# Mutating a nanobody against a DUF3024 protein

The target is the DUF3024 domain-containing protein from Quatrionicoccus australiensis.

Target sequence: MTLPVLIRHLAQTKIEAYCNQRLPAHLPEQVRIDIEIDGDAVTLVESRPHFQHPERWSRLPVARFCFNPASNTWTLFRPHFGPHETWLPYPAKPERDLEKLISLLDTDQTGAFWG

Starting nanobody, numbered sequentially along the chain: QVQLVESGGGLVQAGDSLRLSCAASGRTSSIKAMAWFRQAPGKEREFVAAISWRRDATYYADSVRGRFTISKDNAKNTVNLRMNSLKSEDTAIYYCAAYTKAPPFGSFSPSEVTYWGQGTQVTVSS

Here is the predicted structure of the unmutated complex.
Amino acid sequence: MTLPVLIRHLAQTKIEAYCNQRLPAHLPEQVRIDIEIDGDAVTLVESRPHFQHPERWSRLPVARFCFNPASNTWTLFRPHFGPHETWLPYPAKPERDLEKLISLLDTDQTGAFWG
Amino acid sequence: QVQLVESGGGLVQAGDSLRLSCAASGRTSSIKAMAWFRQAPGKEREFVAAISWRRDATYYADSVRGRFTISKDNAKNTVNLRMNSLKSEDTAIYYCAAYTKAPPFGSFSPSEVTYWGQGTQVTVSS
């Protein structure tokens, strides 16, 4: 399933605004932010220089937002760190307002995203 | 409550290496990240390095990247800072810090630290 163009633009704009607000100004060489859109999912990925090979970038998944067009809501997923990149539902109800889920990502009470 | 105990500071010569340790005790399950800060005389406390506890993401100030290495020992709730190629500019009191809320993108600030250690002096003579 593919995100509608307007929903895709809105999600990318809001997530980019969040990242720009929070990214430390003095660390752009150490942190890159990618917003990946695939199907109905928008995935936030942090990339950092590889410790042993700093010319390469290591991928570190942060959060995934999945849109349901039938209910016009977003669902937040957290990464599960294991041998494969796996996404588990974050314990929060679906929201029409993406910024409510971005707020949960930022607060990160459980440490699921940034801890 | 969490208690942080630093060790390993001292007087060394420029070019030497030094290893700081910080052991956490108490309600350590609340810790989401740990960091080292330092404060030179007449300056504000500045970020040195940090590690997120579950993600193992490491972050370094530009002035120490490539010379310092932060690591953790999950079994001992200990964070280590290995400092190589020390310079006189590295002279400072080094403070261990613990966060109960890990900041996004390594945006570690002193104002969001939940627990501080007492600090340990590192002096680098030429």

All structures and binding outcomes here are computed predictions rather than measurements.

## S52W

Problem: Is my colleague right that S52W weakens predicted binding?

Solution: Yes, greatly. In CDR2, the binder's small S52 hydrogen-bonds to the backbone of target G115. With tryptophan, no reliable pose emerges, perhaps because the rigid ring cannot fit. The starting nanobody remains the working design.

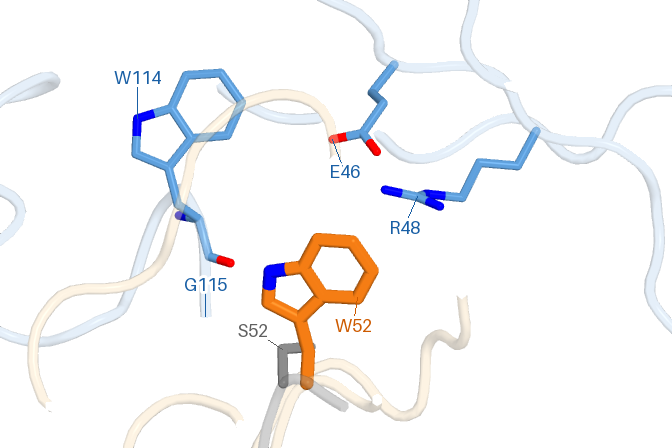
S52W near target E46, W114 and G115, with the old side chain gray, the new one orange and target residues blue. Throughout, dashed lines are the polar contacts of just the one model drawn; some don't hold up in repeat predictions, and the text doesn't count them.

## R54I/T114N

Problem: Is there any binding penalty from R54I/T114N?

Solution: None; predicted binding improves, and this becomes the working design. In CDR2, R54 sits near the similarly charged target R78. Isoleucine removes that likely repulsion, packs against target F81, G111 and G115, and keeps the backbone bond to G115. CDR3 position 114 makes no steady contact either way, though neither mutation is tested alone.

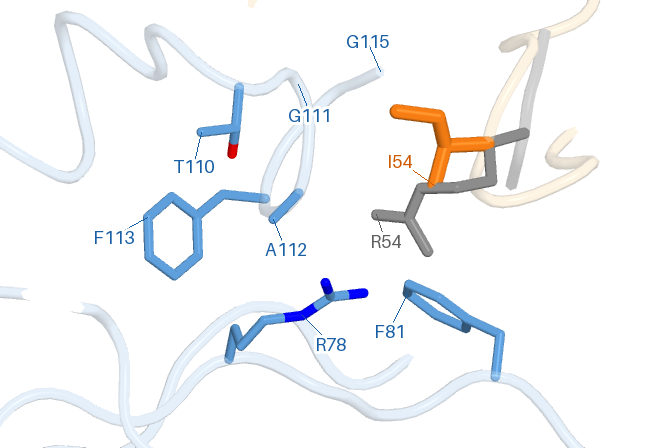
R54I among target R78, F81, G111 and G115.

## R55G/Y59D/F105L

Problem: Plainly, does R55G/Y59D/F105L help or harm?

Solution: It harms predicted binding severely, leaving no dependable pose. In the working design, CDR2 residues R55 and Y59 both bond to target E46, while F105 in CDR3 nestles against target L23, I33 and W114. The mutant removes a salt bridge, puts an acid near E46 and shrinks a hydrophobic side chain; any of these could matter.

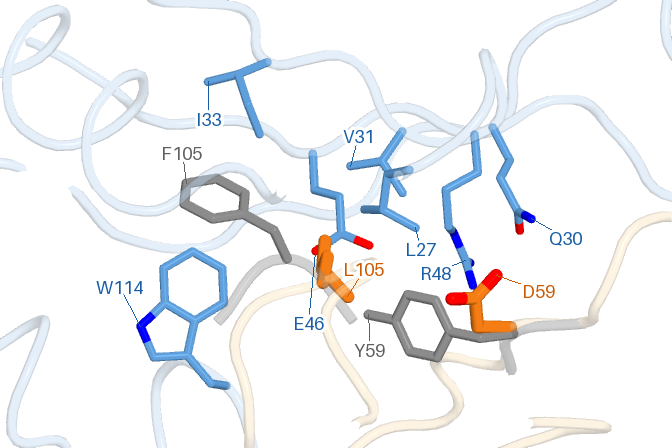
F105L and Y59D laid onto the earlier pose, near target I33, E46 and W114.

## S52H/Y59D/G106L

Problem: My colleague expects poorer binding from S52H/Y59D/G106L. Do the predictions agree?

Solution: Yes, far poorer, with no trustworthy pose. The mutant replaces the side chains that hydrogen-bond to target G115 and E46, and enlarges a CDR3 glycine that only grazes target L27. Crowding and charge repulsion are both plausible.

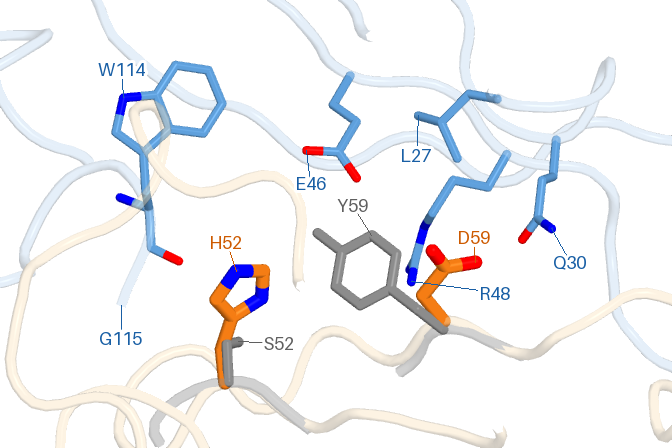
Y59D and S52H laid onto the earlier pose, near target E46, R48 and G115.

## F105Y

Problem: Does F105Y carry a binding penalty?

Solution: Yes, a large predicted one. The binder's F105 fills a pocket of target Y18, C19, R22, L23, I33 and W114. Tyrosine trades the Y18 contact for P24 and hydrogen-bonds to the C19 backbone. That bond may not repay the cost of burying a hydroxyl.

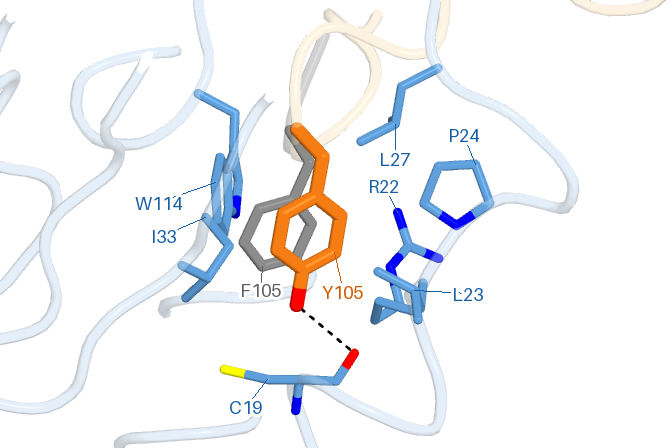
F105Y among target C19, L23, P24, I33 and W114.

## S52D/R55H/Y59F

Problem: Does S52D/R55H/Y59F help or hurt?

Solution: It hurts modelled binding badly, and no convincing pose remains. The binder gives up the arginine and hydroxyl that engage target E46, and gains an acid beside G115, the target's last residue. That may suit this acidic neighborhood poorly.

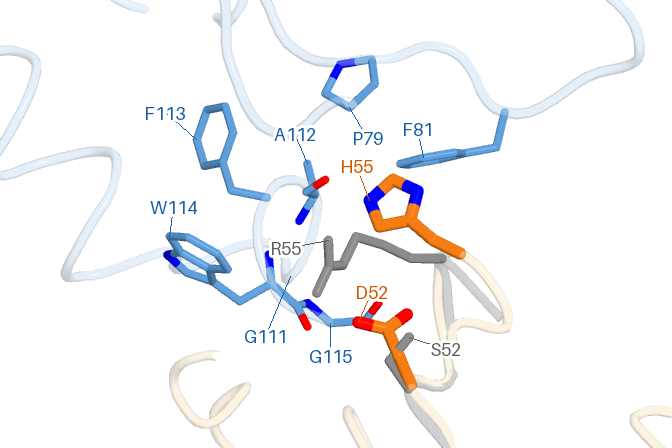
R55H and S52D near target F81, W114 and G115.

## I54Q/R55Y/Y59R

Problem: Does I54Q/R55Y/Y59R bind more poorly, as my colleague suspects?

Solution: Yes, predicted binding is much weaker. The mutations alter I54's packing on target F81, R55's bonds to target E46, F113 and W114, and Y59's bond to E46. Without a reliable pose, the cause stays unresolved.

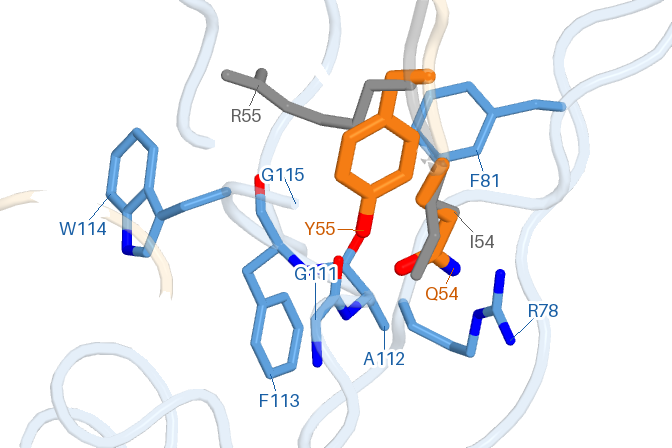
R55Y and I54Q near target F81, F113 and G115.

## S52R

Problem: Is there a binding cost to S52R?

Solution: No, there is a predicted gain, and R52 joins the working design. Where serine bonds to the backbone of target G115, arginine bonds to that of W114 and packs against both. The binder's R55 rearranges, losing target E46 and W114 but gaining P61 and P79. Flexibility may let arginine fit where tryptophan cannot.

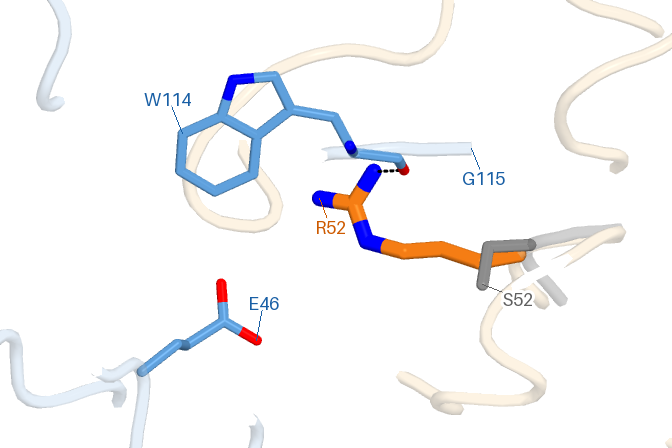
S52R beside target E46, W114 and G115.

## I54V

Problem: Simply put, does I54V help or harm?

Solution: It harms predicted binding. Valine keeps the backbone bond to target G115 but loses isoleucine's packing against target F81 and G111. The extra carbon apparently provides useful reach, and I54 stays.

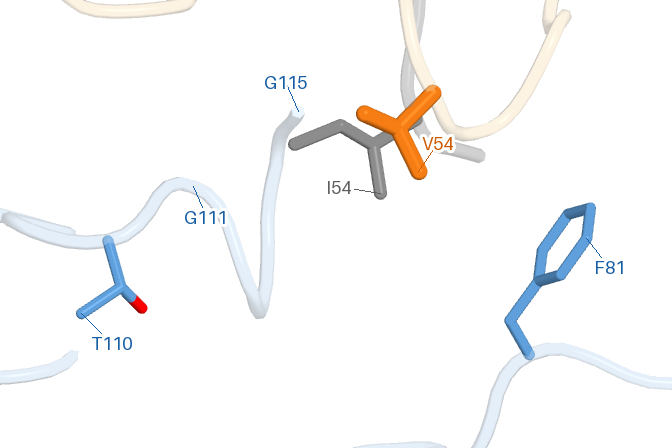
I54V beside target F81, G111 and G115.

## A57Y

Problem: My colleague thinks A57Y weakens binding. Is that so?

Solution: Yes, according to the prediction. In CDR2, A57 rests against target L60. Tyrosine keeps that contact and adds target R48, but the binder's R55 loses target P79. The larger ring may disturb its own loop.

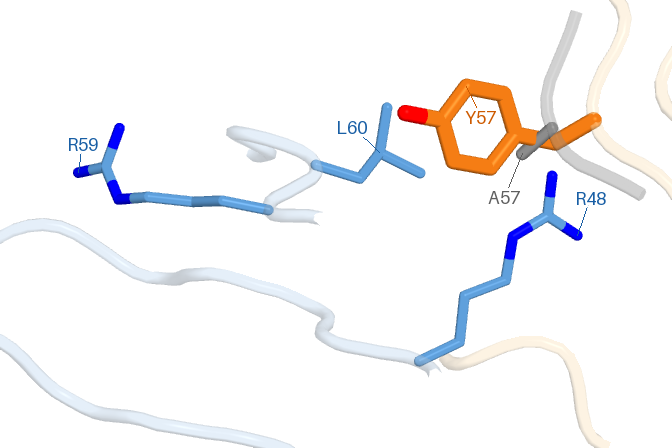
A57Y beside target R48, R59 and L60.

## T58F/P104W/G106M

Problem: Any penalty from T58F/P104W/G106M?

Solution: Yes, a heavy computed penalty. Binder position 58 keeps its backbone bond to target R48, position 104 still meets target R22 and W114, and M106 now packs against target V31 and E46. Elsewhere, the binder's K32 and K101 lose target G111 and D106, respectively. Three enlarged side chains may shift the fit.

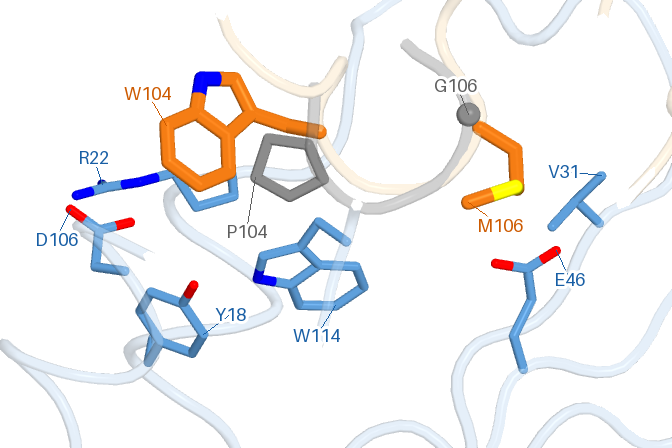
P104W and G106M near target R22, V31, E46 and W114.

## P103V/P104L/S107L

Problem: Is P103V/P104L/S107L a help or a hindrance?

Solution: It helps predicted binding, and all three CDR3 mutations enter the working design. Binder position 103 still only brushes target W114. Position 104 keeps W114 and exchanges target R22 for D106, while 107 moves from target P24 to P28. The binder's R52 also gains a salt bridge to target E46. Removing two prolines may let the loop settle, but no single mutation can take the credit.

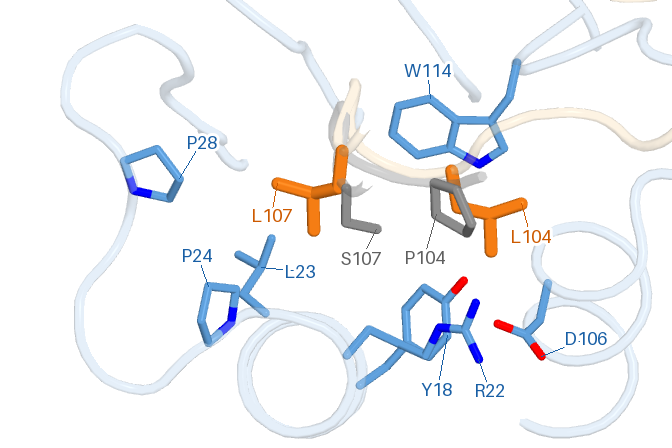
P104L and S107L near target R22, P28, D106 and W114.

## R55G/A57T

Problem: Is my colleague right to expect weaker binding from R55G/A57T?

Solution: Yes, it is predicted to be far weaker, with no credible pose. The binder's R55 bonds to the backbone of target P61 and F113 and, like A57, touches target L60. Glycine cannot replace that side chain, although threonine may contribute to the loss.

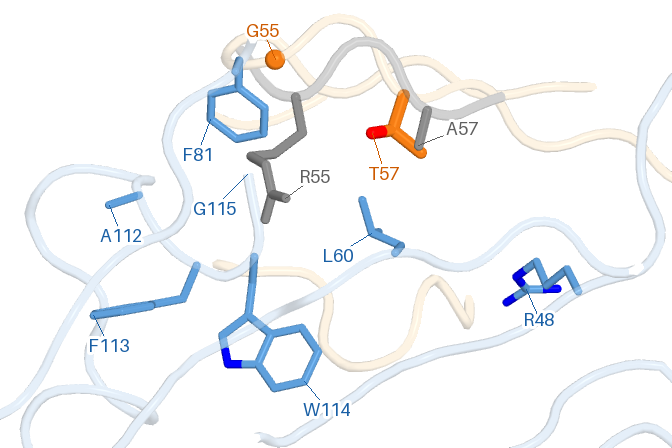
R55G and A57T near target L60, F113 and G115.

## R55F/T58Q

Problem: Does binding pay a price for R55F/T58Q?

Solution: Yes, a steep predicted one. F55 packs against target F81 and A112 through G115, but lacks arginine's hydrogen bonds to target P61 and F113. Q58 retains the backbone bond to target R48. Packing seems a poor substitute for the lost bonds, though the mutations are not separated.

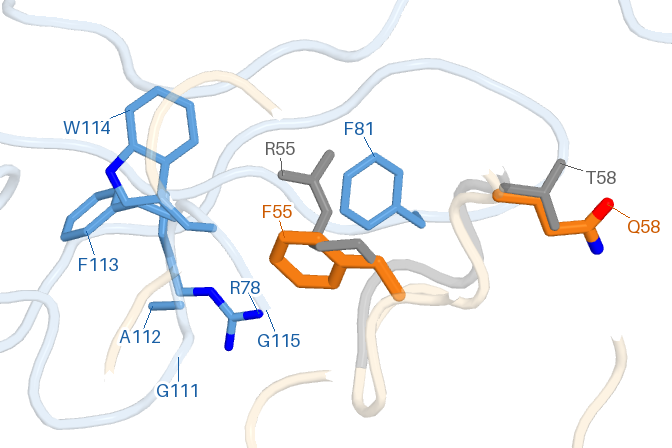
R55F and T58Q with target F81, F113, W114 and G115.

## L104R/F105Y

Problem: Does L104R/F105Y help or harm the binder?

Solution: It harms modelled binding. R104 replaces leucine's packing on target D106 with a salt bridge, but lies near the positive target R22. Y105 loses target Y18 and C19. Repulsion or poorer pocket filling could outweigh the new bridge.

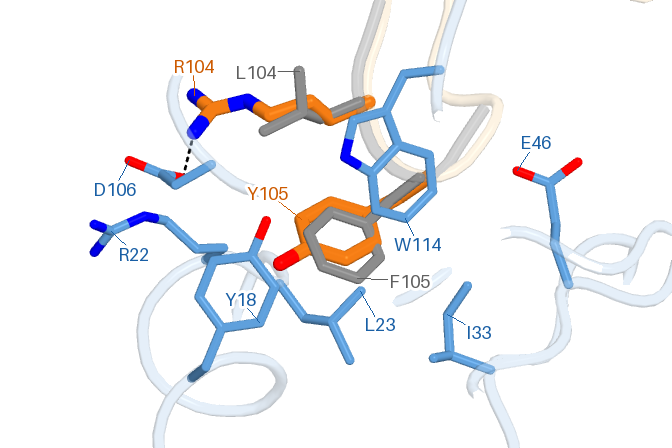
F105Y and L104R near target Y18, R22, D106 and W114.

## F105Y alongside L104

Problem: My colleague says F105Y weakens the current working design. Would you agree?

Solution: Yes, predicted binding falls. Tyrosine keeps phenylalanine's pocket contacts and bonds to the backbone of target Y18, while the binder's L104 shifts from target D106 to R22. The hydroxyl again appears costly despite finding a partner.

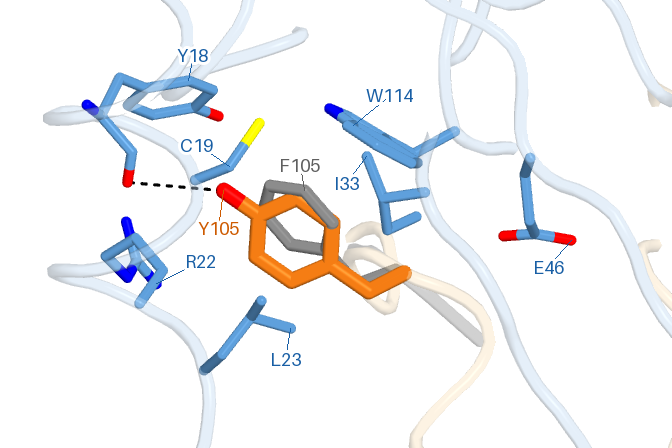
F105Y among target Y18, C19, R22 and W114.

## R55L/F105Y

Problem: Is there any penalty from R55L/F105Y?

Solution: Yes, a large one is predicted. L55 packs against target F81, W114 and G115 but loses the bonds to target P61 and F113. Y105 loses target Y18. Both changes plausibly contribute.

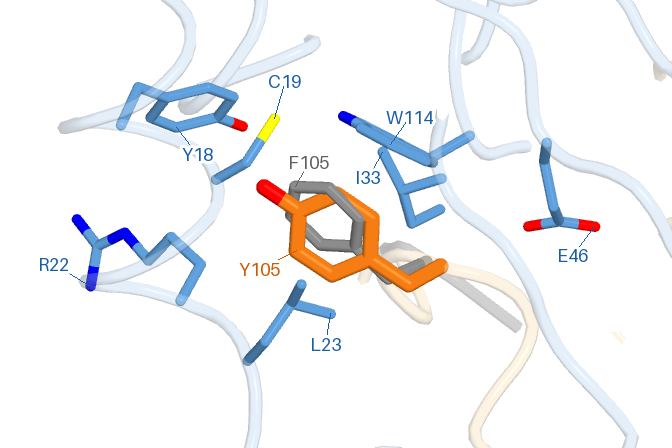
F105Y near target C19, L23, I33 and W114.

## What this target wants

The best design carries S52R/R54I/P103V/P104L/S107L/T114N. It has a confidently modelled interface and is predicted to bind far better than the start.

Final sequence: QVQLVESGGGLVQAGDSLRLSCAASGRTSSIKAMAWFRQAPGKEREFVAAIRWIRDATYYADSVRGRFTISKDNAKNTVNLRMNSLKSEDTAIYYCAAYTKAVLFGLFSPSEVNYWGQGTQVTVSS

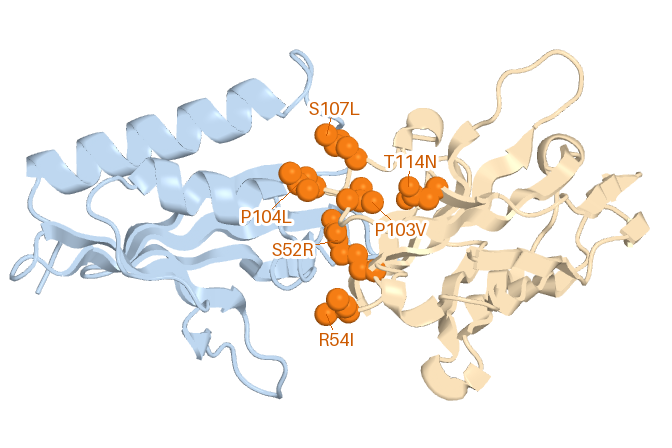
The final complex, with the target pale blue, the binder pale orange and side chains that differ from the start as orange spheres.

The predictions favor a CDR2 that grips the end of the target chain. Binder position 52 suits a flexible arginine reaching target E46 and W114, and 54 suits isoleucine over the shorter valine. Position 57 prefers alanine to tyrosine. R55, which bonds to the target backbone, and Y59, which bonds to target E46, appear worth keeping, although neither is mutated alone.

In CDR3, the predictions favor phenylalanine at 105 in the pocket around target L23, I33 and W114, with aliphatic residues at 103, 104 and 107 supported as a set. They argue against tryptophan at 52, a hydroxyl at 105 and, less certainly, acids near target E46. Added contacts alone do not ensure stronger predicted binding.